# Nanobody substitutions at the DmeR surface

An arginine on a helix of DmeR, a Ni(II)/Co(II)-sensing transcriptional repressor, stands out at this site: several residues of the nanobody's CDR3 loop gather around it. The CDR2 loop covers a neighbouring patch of small, hydrophobic and charged residues.

Target sequence: MSHTTLQKKKLVARVSRLKGQMEAVERALEAERPCGEILQLLASVRGALTGLTGEVLDDHLREHVLNAVDDAARAEAVEEISEVLRTYIR

Starting nanobody: EVQLVESGGGLVQPGGSLTLSCAASGFISSIADGAWYRQAPGKKRELVAGVYQFDITNYMDSVKGRFTISRDNAKNSVYLQMNSLRAEDTAVYYCAAVFSDNLDDFYWGQGTLVTVSS

Computed backbone of the complex, before any changes:
């Protein structure tokens, strides 16, 4: 079982969790649940998205920075991560 | 060490019932979200049922009215009551849980086999 296959399964599982959590938010809104409950569900969605983002960034660092084929590829990968970080941290 | 342990799988006739249990060990915090997934041979793992904060639940369409998910935080456990089982429910069932002290990660069990066959 390769690292790529295992990481794909982990990432897809995180996405599946997010889909379920968003469905729960939708059901809570349809049921007109209190605003505080909606906000707590959304906080959980944000936590799940943060976890997914962190896993993708970790994979990128390992595959494209640590294990880059040469210094030019490594430098490009670092620029990609820097751009993501600037967008993610506003 | 964190583990989720599933139990309750087995062989059952169509129309029968099973209760799947998933117990968390090695944790002191409560279960924030619990879910059951299943994977049949040659298919992708799919969400069967989830229970979320405030006991909000969701179910895949084909199990609505037949399956019930629940959570018991006193026992750090998630359950799936499966009624009116059909051959297409045959799969390995996996428990997943998120704990309230770490909402950005979640854990999987090893799976329990459910076979529905006459």

Numbering runs sequentially along each chain. Substitutions are always in the binder, and target residues are labelled as such. All structures and outcomes here are computed predictions, plausible but untested by experiment.

1. F106, in CDR3, rests against target A13, R14 and R17. Does F106E improve predicted binding? Prediction: No, it is about the same, and the start remains the running best. Glutamate keeps only the contact with target R17, which suggests the ring is dispensable.

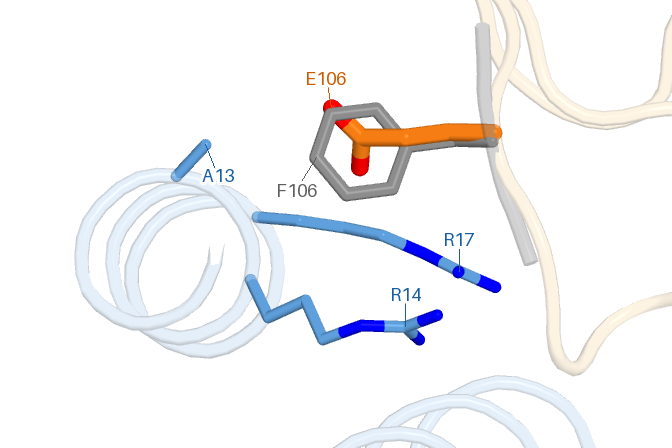
F106E with target A13, R14 and R17; the old side chain is gray, the new one orange and the target's residues blue. In every panel, a dashed line is a polar contact in that particular model; the discussion ignores those that don't recur across predictions.

2. D33, in CDR1, hydrogen-bonds to target Q21. Is D33L harmful or helpful? Prediction: Very harmful, apparently. The binder can no longer be placed reliably. Leucine cannot make that hydrogen bond, so the polar contact probably matters.

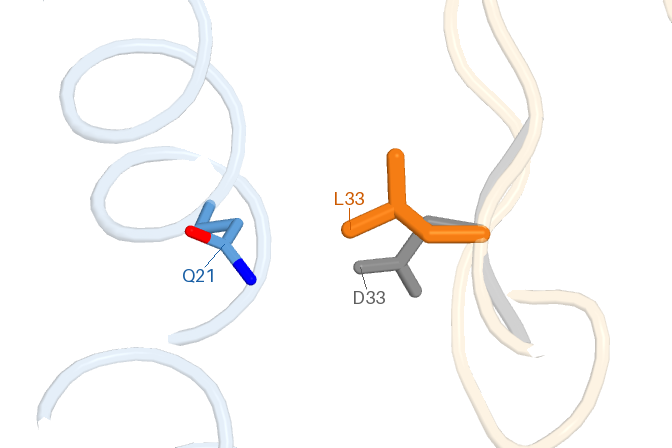
D33L, laid onto the earlier design's pose, with target Q21.

3. D105, in CDR3, forms a salt bridge with target R14 and a backbone hydrogen bond to target R17. Does D105E reduce the modelled hold? Prediction: No, it is essentially unaffected. The backbone bond goes, but the salt bridge survives, seemingly tolerating either length of acid.

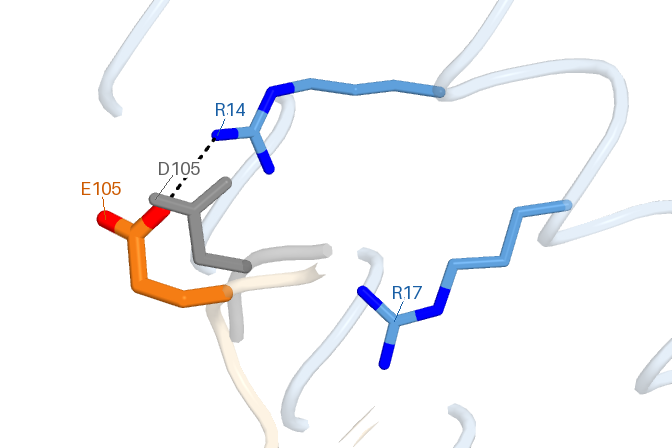
D105E with target R14 and R17.

4. D104, in CDR3, touches target G47 and bonds through its backbone to target R14. Does D104E improve predicted binding? Prediction: Yes, and this candidate becomes the running best. Glutamate keeps those contacts and also reaches target T50. The extra reach probably explains the gain, which comes although binder D105 loses its backbone bond to target R17.

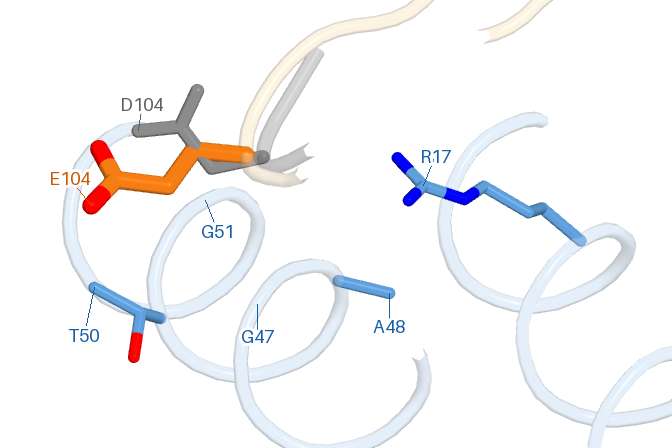
D104E with target R17, G47, A48, T50 and G51.

5. Q53, in CDR2, hydrogen-bonds to target S44 and the backbone of target Q40, while F106 lies against target A13, R14 and R17. Is Q53L/F106E harmful or helpful? Prediction: Neither, apparently. L53 settles against target Q40 and L41, and E106 only grazes the surface. Binder D33 gains a salt bridge as D105 loses its own, so the changes may cancel.

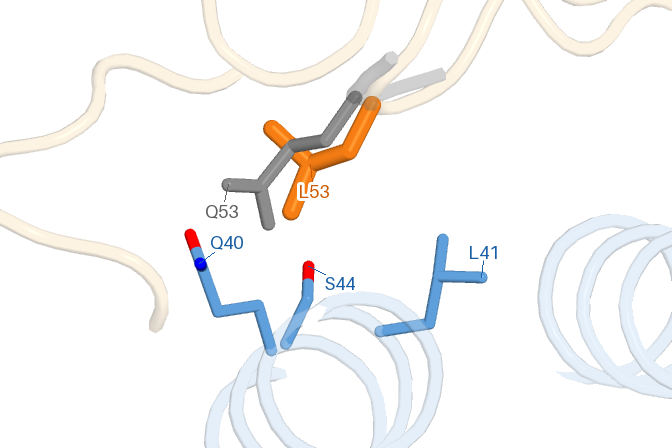
Q53L with target Q40, L41 and S44.

6. Y52, in CDR2, covers target G20, Q21 and A24 and bonds to that glycine's backbone; F106 meets target A13, R14 and R17. Does Y52T/F106L loosen the modelled hold? Prediction: Yes, greatly. No dependable binding arrangement emerges. Threonine may be too small to replace the ring, though neither substitution is tested alone.

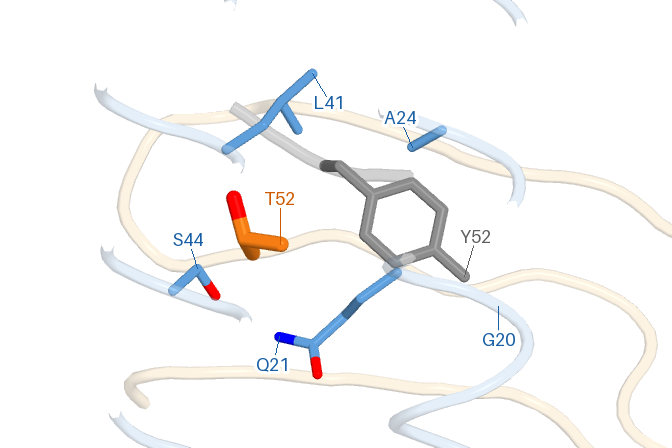
Y52T with target G20, Q21, A24, L41 and S44.

7. F54, in CDR2, leans on target E37 and Q40. Does F54Q improve predicted binding? Prediction: No, it is a regression. Glutamine touches target E37 and hydrogen-bonds to target Q40, but binder Y52, I56 and N58 all lose contacts. The ring may help seat the whole loop.

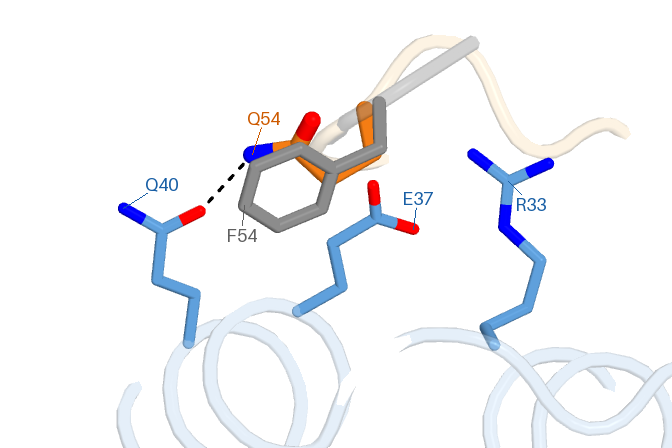
F54Q with target R33, E37 and Q40.

8. F106 still contacts target A13, R14 and R17. With E104 now present, is F106E harmful or helpful? Prediction: Neither, apparently. E106 forms salt bridges with target R14 and R17, while binder D105 and L103 lose their bonds to those arginines. This looks like an exchange of partners with little net gain.

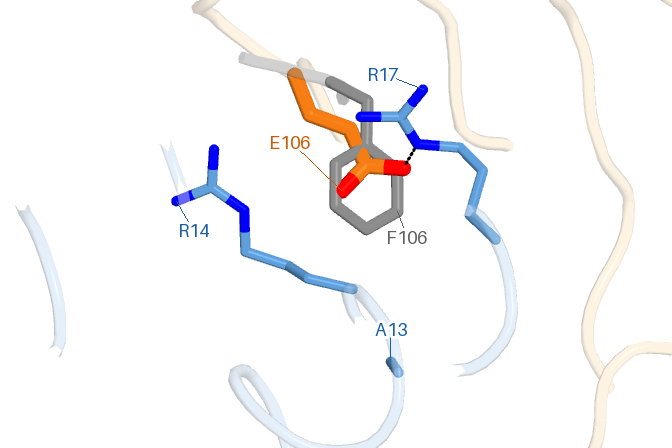
F106E with target A13, R14 and R17.

9. Y52 sits over target G20, Q21 and A24, and V98, in CDR3, touches target R17. Does Y52T/V98E reduce the modelled hold? Prediction: Yes, sharply. The binder's placement becomes uncertain. Suspicion falls on Y52T, shared with candidate 6, although V98E may contribute.

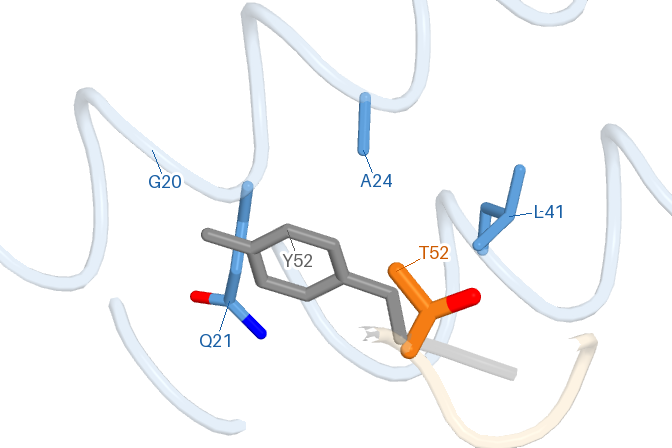
Y52T, laid onto the earlier design's pose, with target G20, Q21, A24 and L41.

10. I56, in CDR2, nestles among target A24, A28, R33 and L41. Does I56Y improve predicted binding? Prediction: Yes, and it joins D104E in the running best. Tyrosine trades contact with target R33 for R27 and hydrogen-bonds to target E37. A large ring with a polar tip seems to suit this hydrophobic patch edged with charges. Elsewhere, binder D33 gains a salt bridge to target R17, while bonds to the backbone of target G20 disappear.

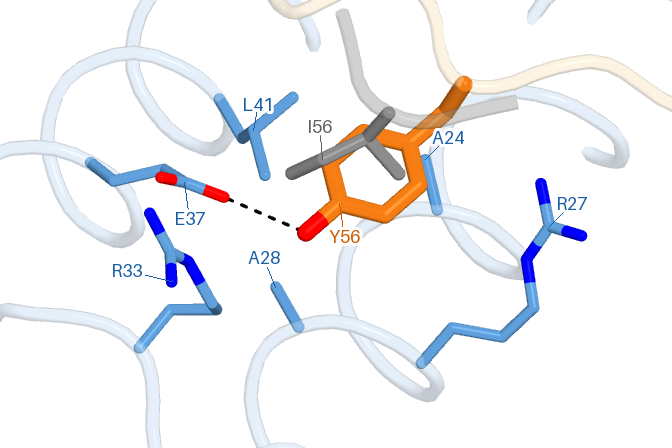
I56Y with target A24, R27, A28, R33, E37 and L41.

11. Y56 now contacts target A24, R27, A28, E37 and L41, and V98 adjoins target R17. Is Y56H/V98K harmful or helpful? Prediction: Very harmful, apparently. The complex is too uncertain to show contacts. Lysine could repel target R17, and histidine could underfill the tyrosine's patch, but the effects cannot be separated.

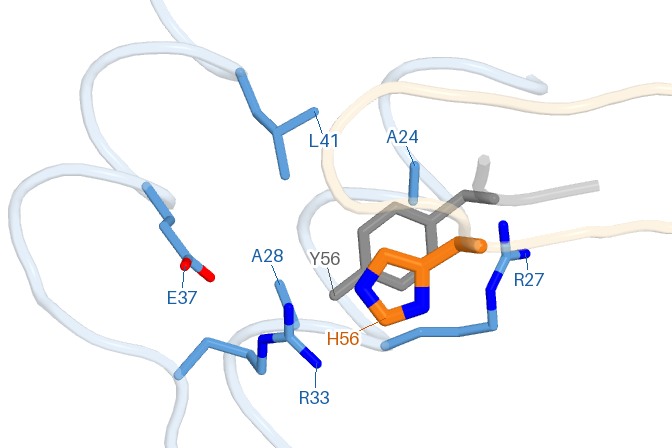
Y56H with target A24, R27, A28, R33, E37 and L41.

12. Y52 rests on target G20 and Q21, and Y56 hydrogen-bonds to target E37. Does Y52F/Y56F weaken the modelled hold? Prediction: Yes, the hold is reduced. Both rings keep their packing, but the bond to target E37 is gone, as is binder L103's contact with target S44. At least one of the hydroxyls appears useful, more plausibly that of Y56.

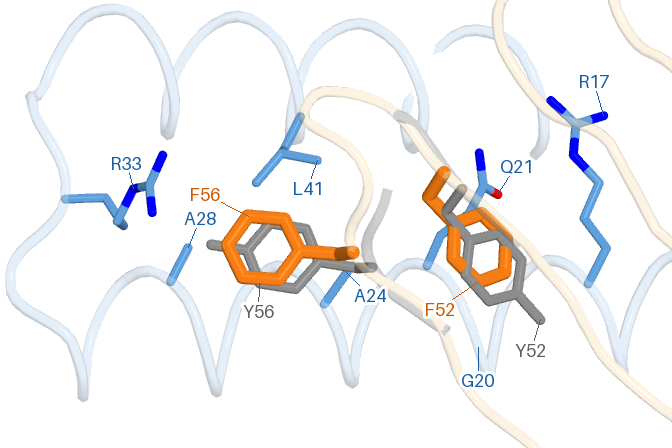
Y52F/Y56F with target R17, G20, Q21, A24, A28, R33 and L41.

13. N58, in CDR2, brushes target G20 and E23. L103, in CDR3, touches target S44 and bonds through its backbone to target R17. Does N58Y/L103Q improve predicted binding? Prediction: No, it is a regression. Y58 makes fuller contact and Q103 adds a hydrogen bond to target S44, while binder F106 leaves target A13. These contacts do not readily explain the decline.

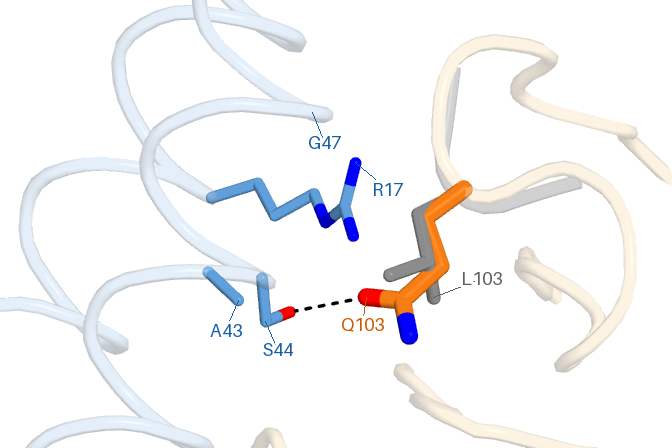
L103Q with target R17, A43, S44 and G47.

14. Q53 hydrogen-bonds to target S44. Is Q53Y harmful or helpful? Prediction: Neither, apparently. Tyrosine lies against target Q40 and S44, and this packing may make up for the lost bond.

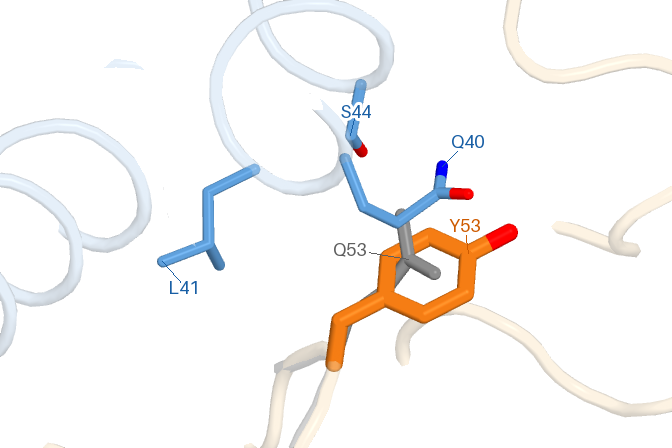
Q53Y with target Q40, L41 and S44.

15. F54 presses against target E37, Q40 and L41. Does F54R reduce the modelled hold? Prediction: Yes, it does. Arginine forms a salt bridge with target E37, but loses target L41 and approaches the positive target R33. Repulsion and poorer packing probably outweigh the new attraction.

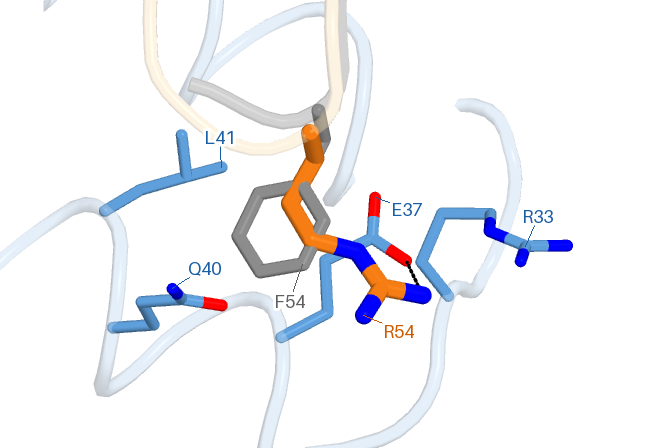
F54R with target R33, E37, Q40 and L41.

16. L103 contacts target R17 and S44, and F106 covers target A13, R14 and R17. Does L103S/F106E improve predicted binding? Prediction: Yes, and both substitutions enter the running best. S103 keeps the backbone bond to target R17, while E106 forms a salt bridge with that arginine and touches target R14. Binder Q39, in the framework, gains a hydrogen bond to target K9. Charge pairing may help, but F106E alone is neutral in earlier backgrounds, so neither substitution can take sole credit.

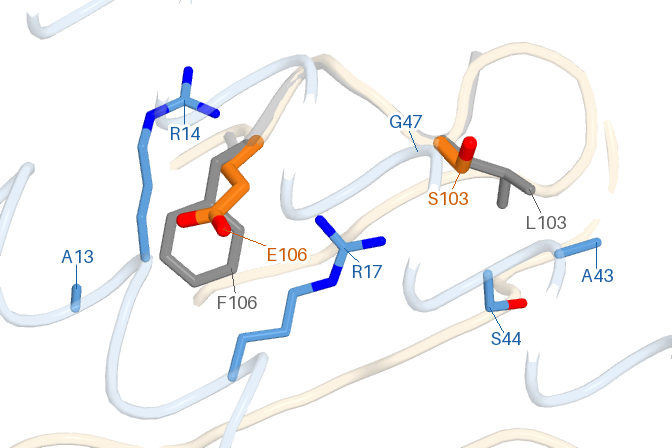
L103S/F106E with target A13, R14, R17, A43, S44 and G47.

17. F54 meets target E37, Q40 and L41, and E104 reaches target G47 and T50. Is F54Y/E104S harmful or helpful? Prediction: Harmful, apparently. Y54 keeps the same neighbours, whereas S104 falls short of target T50, and binder Q39 and V98 lose contacts. Shorter reach at 104 would fit candidate 4, though the added hydroxyl at 54 may also cost something.

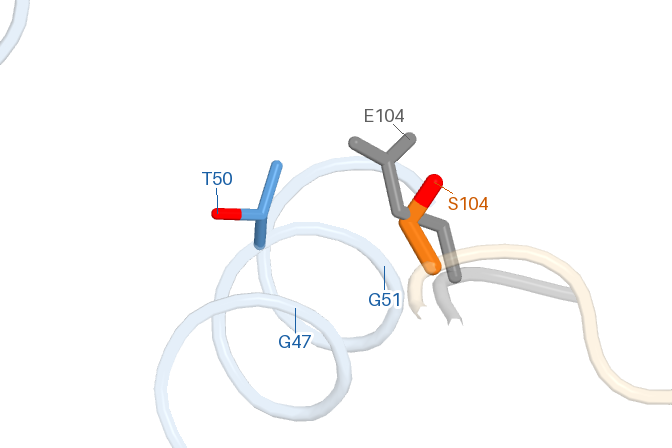
E104S with target G47, T50 and G51.

18. V98 touches target R17, and S103 bonds to the same arginine through its backbone. Does V98A/S103L loosen the modelled hold? Prediction: No, it is about the same. Alanine scarcely reaches that arginine, but binder E106 now rests against it, perhaps compensating. Leucine preserves the backbone bond, so serine seems not to be essential.

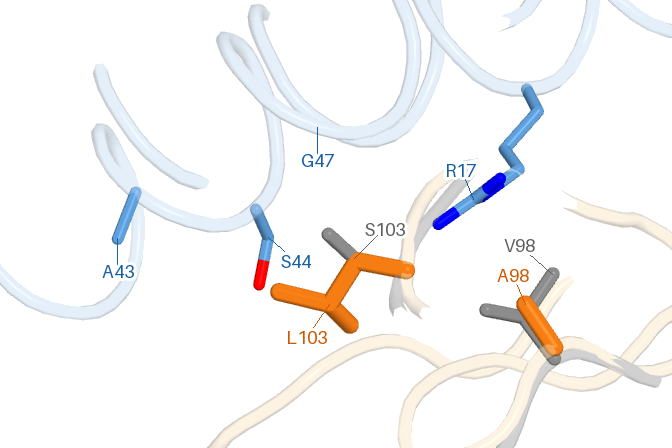
V98A/S103L with target R17, A43, S44 and G47.

19. Y56 spans target A24, R27, A28 and L41 and bonds to target E37; S103 bonds to target R17. Does Y56S/S103N improve predicted binding? Prediction: No, it is a regression. S56 touches target A24 and hydrogen-bonds to target R27, but gives up the rest. N103 keeps the backbone bond and adds contact with target G47, so the missing tyrosine is the likelier cause.

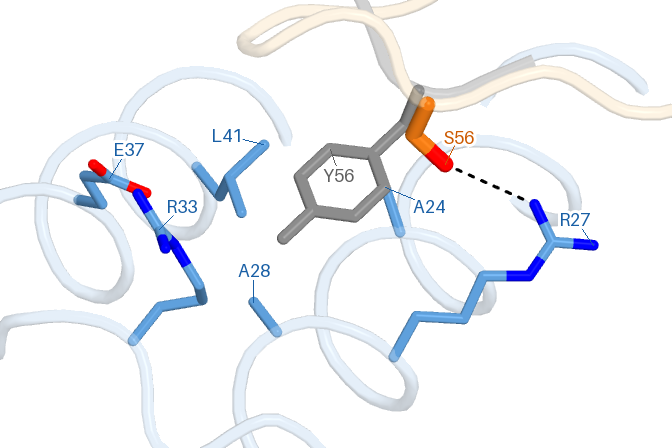
Y56S with target A24, R27, A28, R33, E37 and L41.

The best design overall is candidate 16, which carries I56Y/L103S/D104E/F106E. It is predicted to be far better than the start, with moderate confidence in the modelled interface.

Final sequence: EVQLVESGGGLVQPGGSLTLSCAASGFISSIADGAWYRQAPGKKRELVAGVYQFDYTNYMDSVKGRFTISRDNAKNSVYLQMNSLRAEDTAVYYCAAVFSDNSEDEYWGQGTLVTVSS

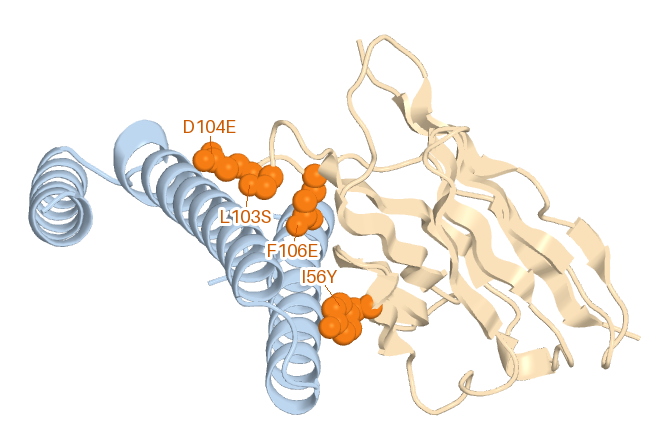
The whole final complex, with the target pale blue, the binder pale orange and the side chains that differ from the start as orange spheres.

For DmeR, the predictions favor a binder that offers acids to the arginines facing CDR3 and aromatic rings to the patch under CDR2. Binder D33 pairs with target R17 and Q21, and E106 also engages target R17, although its benefit appears only in combination. The backbone at binder 103 and 104 bonds to target R17 and R14 respectively. At 104, glutamate is preferred, probably because it is long enough to reach target T50.

In CDR2, the favored residues are tyrosine at 52 over target G20 and Q21, phenylalanine at 54 against target E37, Q40 and L41, and tyrosine at 56, which combines broad packing with a hydrogen bond to target E37. Binder position 53 accepts quite different side chains, and 105 takes either acid.

The predictions argue against leucine at binder 33 and against glutamine or arginine at 54. On the less direct evidence of paired substitutions, they also discourage shrinking 52 or 56, removing both of their hydroxyls, or placing either charge at 98. An added hydrogen bond or salt bridge is no guarantee of better predicted binding, so weigh each against the contacts it displaces.